Researcher: A phenylalanine sits in a loop of this site, which also includes several acidic residues. The target is a C-type lectin domain-containing protein from the stickleback Gasterosteus aculeatus aculeatus, and the binder is a nanobody.

Target sequence: MFRCSCYLLSTRDGSWENGRKDCRDQGADLVIIDSLEEQKFLSNFTTSRSWFGLSDKDIEGTWKWIDGTPLTAAYWYRDANVVEPNNEGGGSIEGEDCADIEPKPNPQYSWNDLSCNFALRWICEKLA

Starting nanobody: QVQLQESGGGLVQAGGSLRLSCAASGSVVSKAIITWYRQAPGKQREWVATMFIKRPIQYASSVEGRFTLSRDNAKNTVYLQMNSLKPEDTAVYYCNLLDEKGNYWGQGTQVTVSS

Predicted structure:
């Protein structure tokens, strides 16, 4: 538990939409990451690549949180050769991509964009 | 059904090399995202490297320059070449295959690096 929120890591895999439905069926939604402190917590909390509440499904190239707010602070993977997001993760070239968090040693660069159809774990968040 | 078989682990002295294999059946490695993880006793599972379909391979900073992922499409196998091994690389190494049908794990292969 972090900052008056309860988090649940799923025990099964599914698409981003499947994950969101599961969270909402439990009275929660996919996690929104709104601070570096929360990002660091979730990077340690996750044990595998996991969906969270960020996508560009409404407008390609425009990333929005599930509450409709635009993305501002971001923790995309980057190094000298790679700048995320690039819409090529997982074989999806165009269309709808969703964000996932990988438990990596550097939590500031742990997000990737993948086709929303890939089967991953997901993280639900419910405000306490 | 998709099955993954890791192999190539063993005991090696520090500074040595091993090549791990992840052989897949029921899925095509060239159309999947392959990730290696490792887990030492009593520790959380740690990401090591990811081979994407069309993007550059990503490595954890602790292994970059020492570990190399490659793929043999004819054998439907992904390899993790591990050079300049250190005692802290000792762990069970797991192969993960992610495609649009599912998310699959192997049983792991033990790597032990002695000083």
């Amino acid at each position: 538990m972090f900052r008056c929120s309860c988090y649940l890591l799923s025990t099964r895999d599914g698409s981003w939409e499947n994950g969101r439905k599961d969270c909402r069926d439990q009275g929660a939604d996919l996690v929104i990451i709104d601070s570096l402190e929360e990002q660091k917590f979730l990077s340690n909390f996750t044990t595998s690549r996991s969906w969270f509440g960020l996508s560009d499904k409404d407008i390609e190239g425009t990333w929005k949180w599930i509450d409709g707010t635009p993305l501002t602070a971001a923790y995309w993977y980057r190094d000298a050769n790679v700048v995320e997001p690039n819409n090529e993760g997982g074989g999806s070239i165009e269309g709808e991509d969703c964000a996932d968090i990988e438990p990596k040693p550097n939590p500031q660069y742990s997000w990737n964009d993948l086709s929303c159809n890939f089967a991953l774990r997901w993280i639900c968040e419910k405000l306490a | 059904q998709v099955q993954l078989q890791e192999s190539g682990g063993g005991l090696v002295q520090a500074g040595g090399s091993l090549r791990l294999s992840c052989a897949a059946s029921g899925s095509v490695v060239s159309k999947a995202i392959i990730t290696w993880y490792r887990q030492a006793p009593g520790k959380q599972r740690e990401w090591v490297a990811t081979m994407f379909i069309k993007r550059p391979i990503q490595y954890a900073s602790s292994v970059e320059g020492r570990f190399t992922l490659s793929r043999d499409n004819a054998k439907n196998t992904v390899y993790l070449q591990m050079n300049s091994l250190k005692p802290e690389d000792t762990a069970v190494y797991y192969c993960n295959l992610l495609d649009e049908k599912g998310n699959y794990w192997g049983q792991g292969t033990q790597v032990t690096v002695s000083s």

Numbering runs sequentially along each chain, with no antibody scheme. How do the two meet?

Modeller: All structures here are predictions, and the changes in binding are computed from them rather than measured. The phenylalanine is target F118, contacted by the binder's I33 in CDR1 and L98 and E100 in CDR3. In CDR2, binder R55 pairs with target E84 and D113, while framework residues Y37 and W47 meet target E102.

Researcher: What does N103→H do in the binder's CDR3?

Modeller: It is expected to hurt. The asparagine rests against target D13 and hydrogen-bonds to the backbone of A119. A histidine ring may fit that spot poorly, but the design has no reliable predicted placement to confirm this.

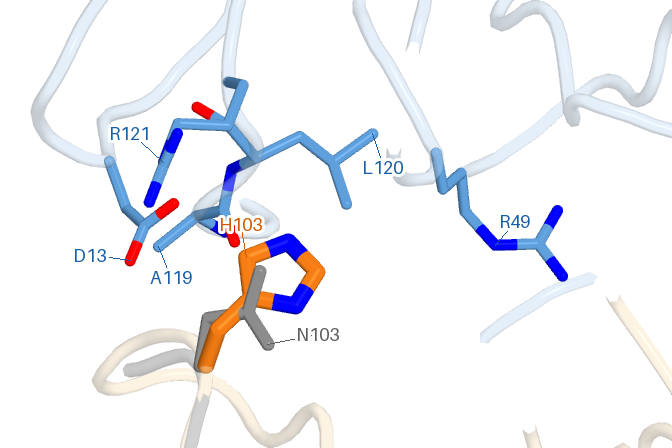
N103→H overlaid on the earlier pose near target D13 and A119, with the old side chain gray, the new one orange and target residues blue. Here and below, any dashes link polar atoms that lie close in one sampled model; a bond that most other predictions lack is treated as absent in the text.

Researcher: And R55→T/L98→Y, across CDR2 and CDR3?

Modeller: Predicted affinity is lower. Besides its salt bridges, the arginine hydrogen-bonds to target N86, and the leucine lies against target F118, A119 and L120. Threonine lacks arginine's charge and reach, and tyrosine is bulkier than leucine. The new arrangement is uncertain, and either could be responsible.

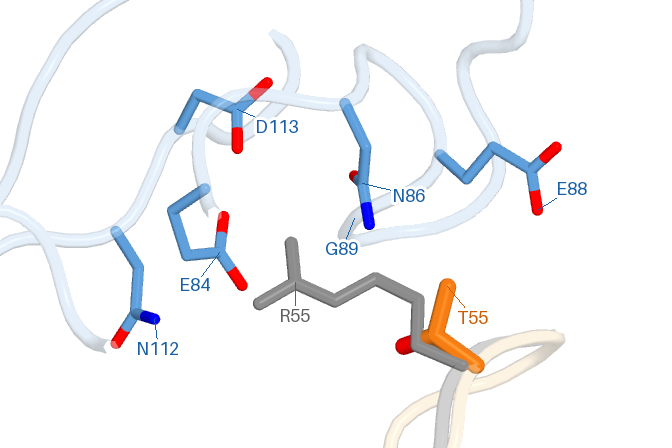
R55→T laid onto the earlier pose, with target E84, N86 and D113.

Researcher: What about L98→D alone?

Modeller: The calculation disfavors it. No dependable pose emerges, but a carboxylate would probably pay a high price for shedding water beside the target's nonpolar F118 and L120.

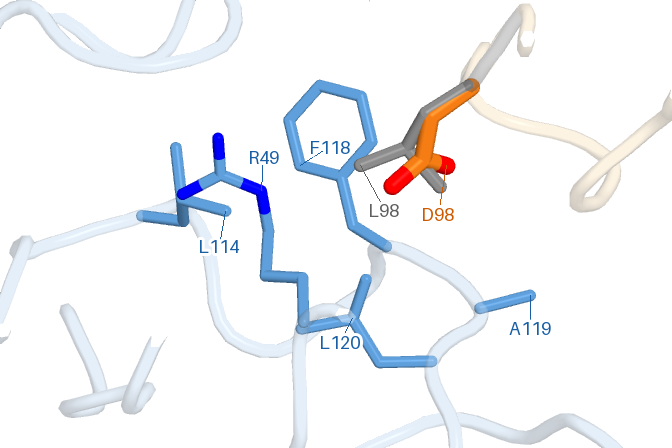
L98→D superimposed on the earlier pose beside target F118, A119 and L120.

Researcher: How does L98→M/N103→D fare, both in CDR3?

Modeller: It is expected to be a weaker binder. Methionine stays hydrophobic but is more flexible than leucine, and aspartate puts negative charge where asparagine touched target D13. With the new contacts unresolved, neither replacement can be singled out.

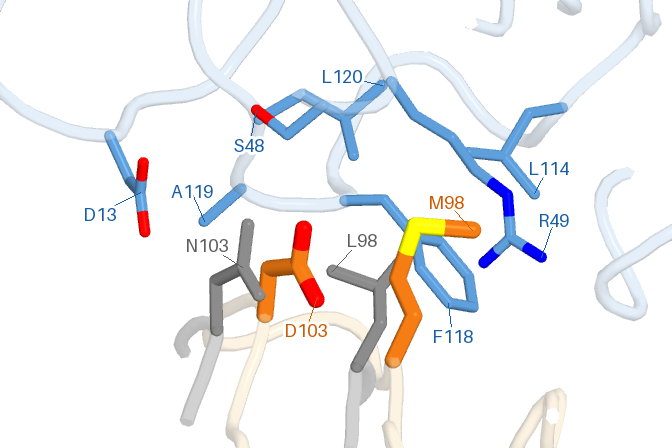
L98→M/N103→D with target D13, R49, F118 and L120.

Researcher: Take T50→F/E100→R, in CDR2 and CDR3.

Modeller: That is expected to reduce affinity. The threonine only grazes target R49, and the glutamate leans on target F118. One replacement adds a large ring and the other reverses a charge, but the complex is too uncertain to show which matters.

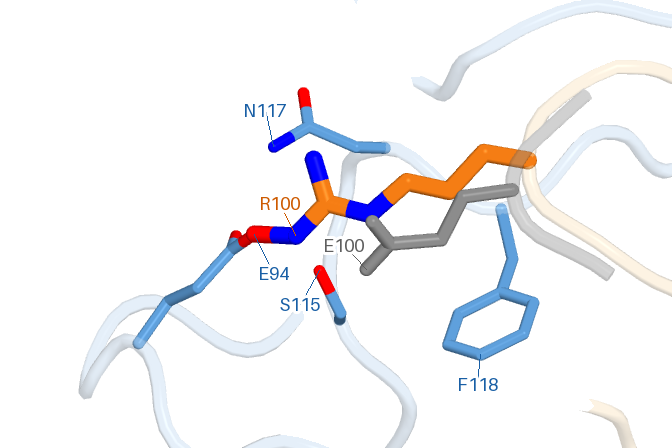
E100→R near target E94, N117 and F118.

Researcher: What happens with R55→Y/G102→S, in the same loops?

Modeller: Predicted affinity falls, so the starting nanobody is still the current lead. Tyrosine cannot reproduce arginine's salt bridges, a plausible cause. However, serine also adds a side chain where glycine brushes target A119, and there is no trustworthy pose to inspect.

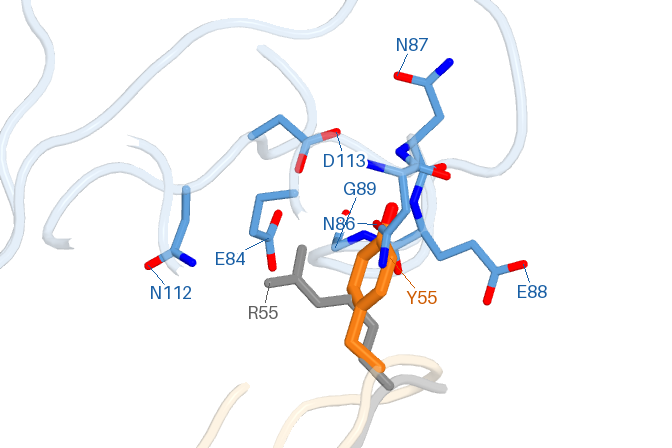
R55→Y placed on the earlier pose among target E84, N86, E88 and D113.

Researcher: And R55→K?

Modeller: This is expected to enhance affinity, and it becomes the current lead. Lysine retains the salt bridges to target E84 and D113 and the hydrogen bond to the D113 backbone, while the bond to N86 gives way to packing. Binder F52 also gains contact with target L114. A slimmer cation may let CDR2 settle more comfortably while still satisfying the acids.

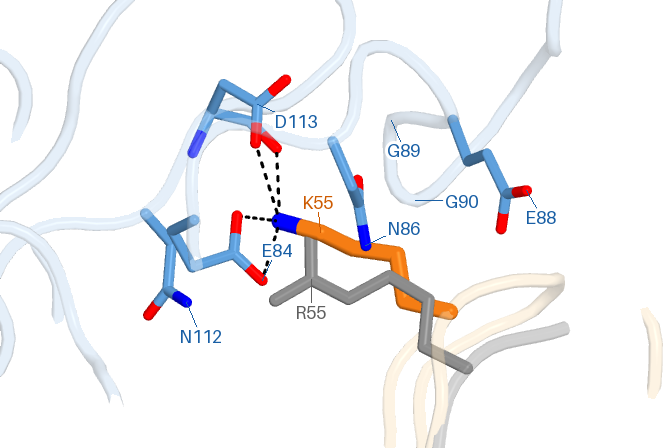
R55→K with target E84, N86 and D113.

Researcher: With that lysine carried forward, what does N103→D do?

Modeller: Predicted affinity is about the same, so it is not kept. The side chain exchanges contact with target D13 for a salt bridge to R49. Binder F52 and K55 gain contacts with target N112, and binder E64 with target N81, but Y37 and W47 lose theirs with target E102. Gains and losses appear to cancel.

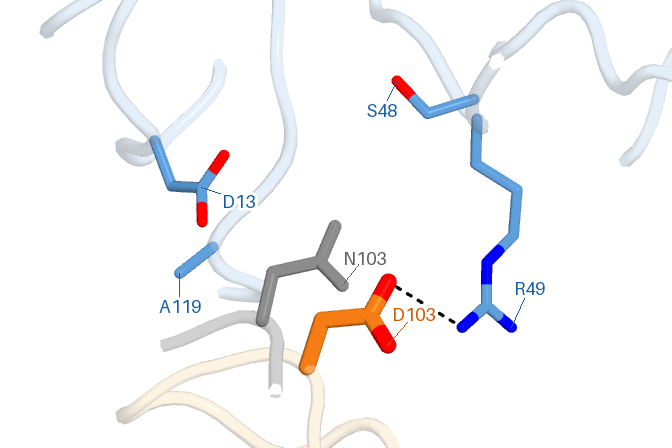
N103→D with target D13, R49 and A119.

Researcher: How about L98→W?

Modeller: It is strongly disfavored by the calculation. Leucine fits against target F118, A119 and L120, whereas this design cannot be placed with confidence. The indole is probably too large, suggesting that hydrophobicity alone is insufficient here.

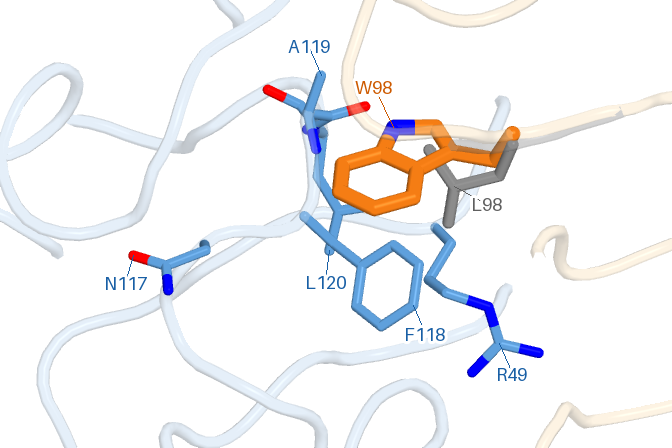
L98→W overlaid on the earlier pose near target F118, A119 and L120.

Researcher: What comes of I33→V/K101→L, in CDR1 and CDR3?

Modeller: Little change in affinity is expected, and the current lead stands. Valine still touches target F118 but loses isoleucine's contact with L114. Neither lysine nor leucine at binder position 101 engages the target consistently.

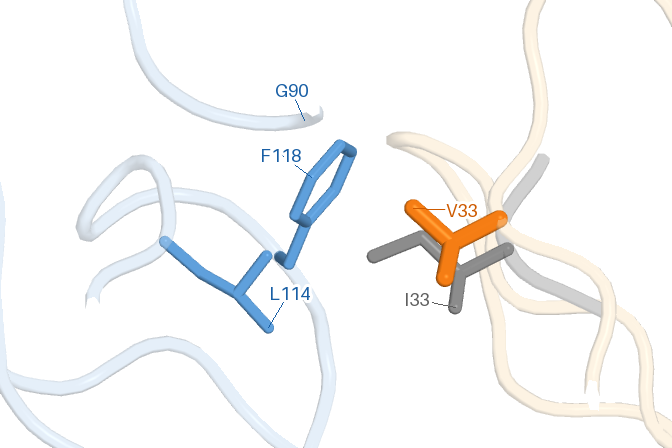
I33→V beside target G90, L114 and F118.

Researcher: And A32→S/Y59→N, in CDR1 and CDR2?

Modeller: The pair is expected to help, and both join the current lead. The tyrosine scarcely reaches target Y77, whereas the asparagine residue makes a backbone hydrogen bond to it. Binder position 32 has no stable contact before or after. A small backbone adjustment could explain the gain, though neither replacement is tested alone.

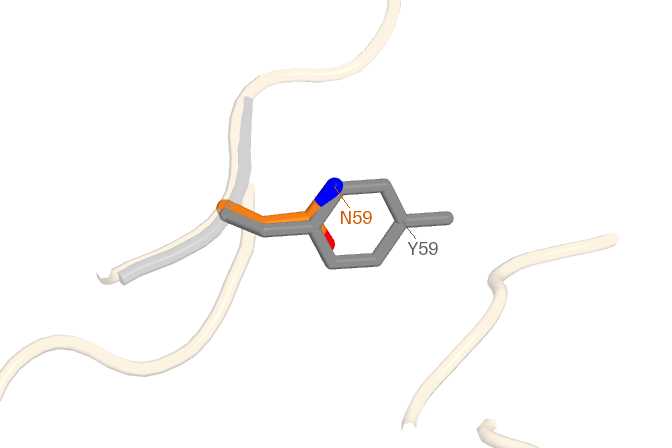
Y59→N, with no target residue near enough to be drawn.

Researcher: What about F52→Y/L98→R, in CDR2 and CDR3?

Modeller: Predicted affinity is far lower. The phenylalanine sits against target L114, and the leucine against the patch around target F118. No credible pose is available for the variant. A long, charged arginine on that nonpolar patch is a reasonable suspect, but the added hydroxyl could contribute.

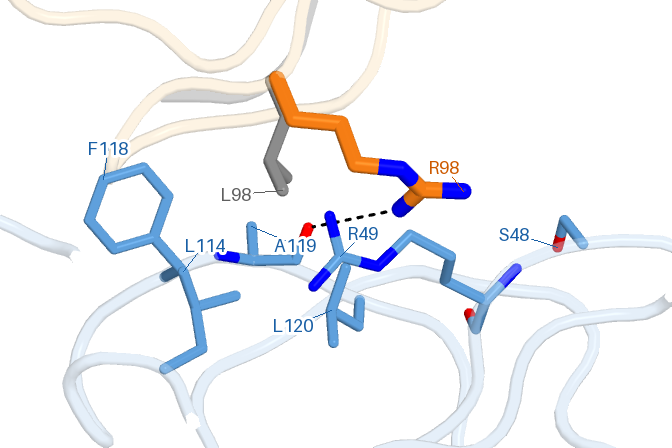
L98→R with target R49, F118 and L120.

Researcher: And L98→I?

Modeller: This is expected to be a stronger binder and becomes the current lead. Isoleucine holds on to target F118 and L120, though not A119. Meanwhile, binder E100 gains packing against target F118, and binder N103 a hydrogen bond to target D13. Moving the branch while preserving size and hydrophobicity may seat the surrounding loop better.

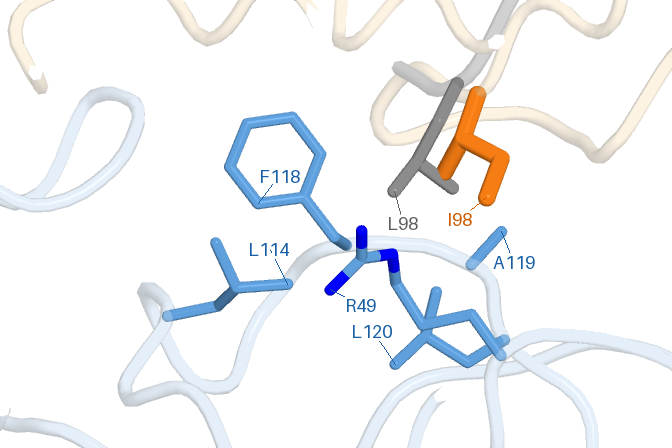
L98→I against target F118, A119 and L120.

Researcher: What does the charge reversal K54→E do in CDR2?

Modeller: The calculation is essentially indifferent, so lysine stays. It only skims target E88, and glutamate only skims target S92 and I93. Such marginal contact may explain why the charge matters so little.

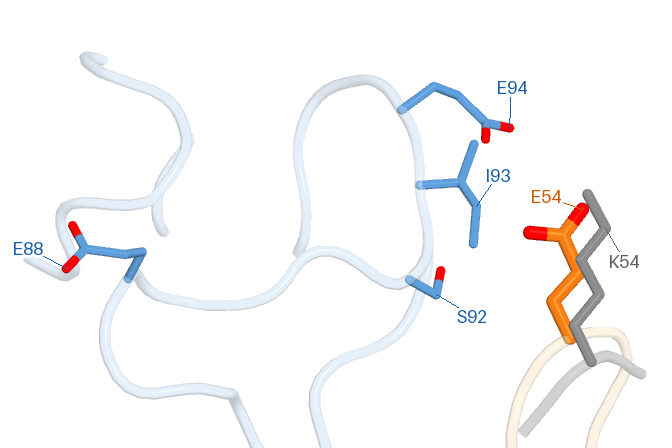
K54→E near target E88, S92 and I93.

Researcher: How does K55→N/Q58→W fare in that loop?

Modeller: It is expected to reduce affinity sharply. In the current lead, lysine bridges target E84 and D113, while glutamine lies against target Y77 and hydrogen-bonds to E84, K104 and N112. Removing the charge and inserting a bulky ring probably disrupts this polar network, although the new geometry is unreliable and the two effects are inseparable.

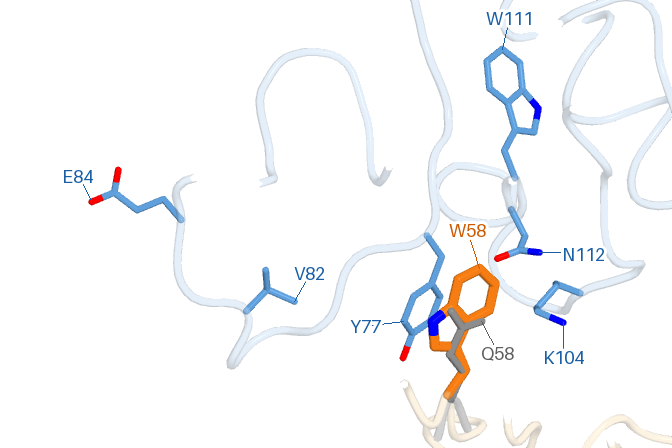
Q58→W among target Y77, E84, K104 and N112.

Researcher: And T50→G/I57→T, also in CDR2?

Modeller: That design is expected to be a much weaker binder. Binder T50 by now hydrogen-bonds to target R49, and I57 lightly touches target V82; neither new residue holds a steady contact. Binder Y37 also loses target E102, and K55 loses its packing against target D113. Glycine may both remove a bond and loosen the loop, but its partner could share the blame.

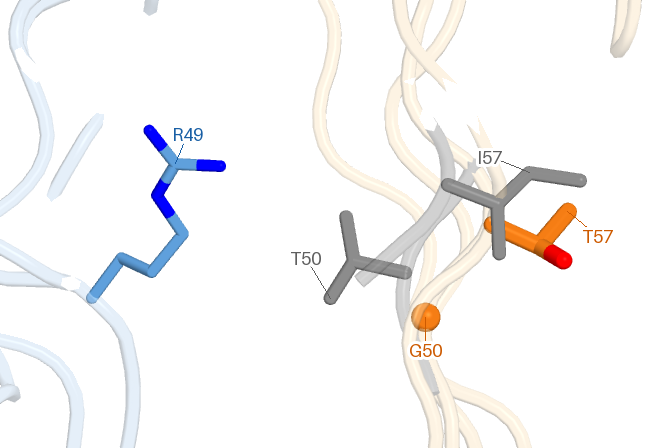
T50→G/I57→T with target R49.

Researcher: What about the CDR2 neighbours F52→Y/I53→V?

Modeller: Predicted affinity hardly moves, and neither is kept. Tyrosine adds hydrogen bonds to target R49 and N112 while still lying against R49 and L114. Valine, however, nearly loses isoleucine's contact with target F118, and binder Y37 and W47 let go of target E102. Tolerance of tyrosine here points toward arginine as the problem in F52→Y/L98→R, though the backgrounds differ.

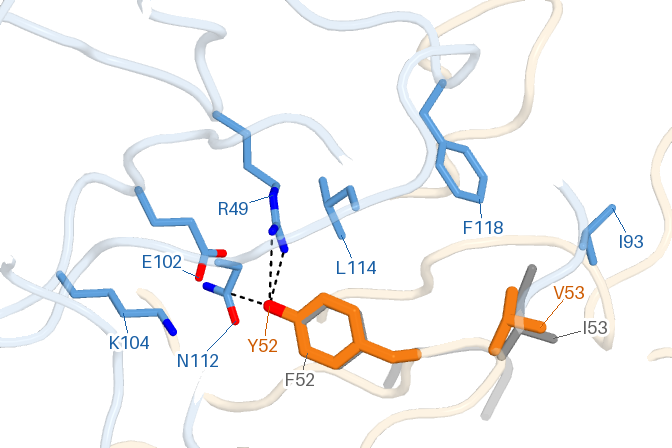
F52→Y/I53→V with target R49, N112, L114 and F118.

Researcher: And I53→P/D99→W, in CDR2 and CDR3?

Modeller: The calculation favors it, so both enter the current lead. Proline makes only glancing contact with target F118, and tryptophan preserves the bond between its own backbone and that of target A119. The gains lie elsewhere: binder K55 hydrogen-bonds to target N86, and binder I98 and N103 regain target A119. Packing is lost between K55 and target D113, and between E100 and target F118. The replacements' own contacts do not explain the result; altered loop shapes might.

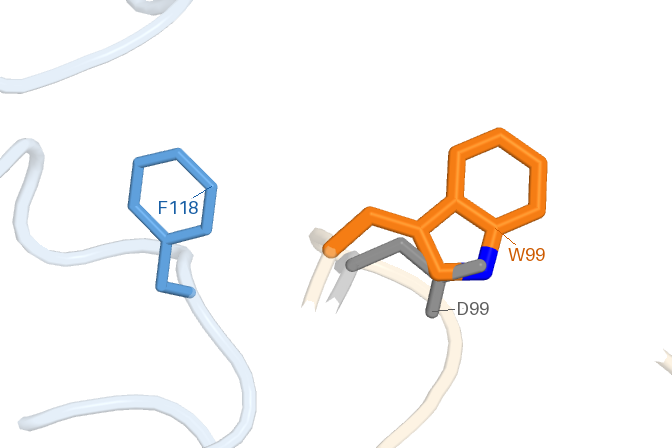
D99→W beside target F118.

Researcher: Which design is best overall?

Modeller: The one carrying A32→S/I53→P/R55→K/Y59→N/L98→I/D99→W. Its predicted affinity is far higher than the starting nanobody's, and its interface is modelled with confidence.

Final nanobody: QVQLQESGGGLVQAGGSLRLSCAASGSVVSKSIITWYRQAPGKQREWVATMFPKKPIQNASSVEGRFTLSRDNAKNTVYLQMNSLKPEDTAVYYCNLIWEKGNYWGQGTQVTVSS

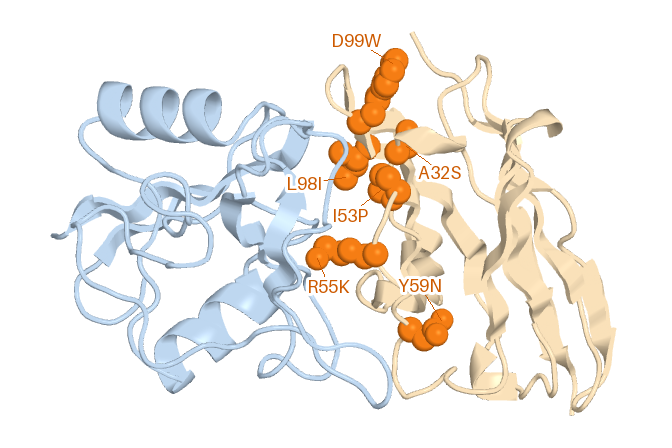
The whole final complex, with the target pale blue, the binder pale orange and side chains that differ from the start as orange spheres.

Researcher: What does this target want from a binder?

Modeller: The predictions favor two anchors. One is a cation at binder position 55, preferably lysine, facing target E84 and D113. The other is a medium-sized, branched hydrophobic residue at 98, preferably isoleucine, against target F118 and L120, with binder I33 and F52 covering nearby target L114.

Around them, the favored design keeps polar partners: T50 for target R49, Q58 for target K104 and N112, and N103 for target D13 and A119. Backbone bonds at binder positions 59 and 99 and framework contacts with target E102 add support. The binder's S32 with N59, and P53 with W99, are supported only as pairs.

The calculations argue against charged or large aromatic residues at 98 and histidine at 103. They also disfavor the combinations that neutralize 55, put tryptophan at 58, or put glycine or phenylalanine at 50. A new salt bridge or hydrogen bond is best judged across the whole interface, since its predicted benefit can vanish when contacts elsewhere are lost.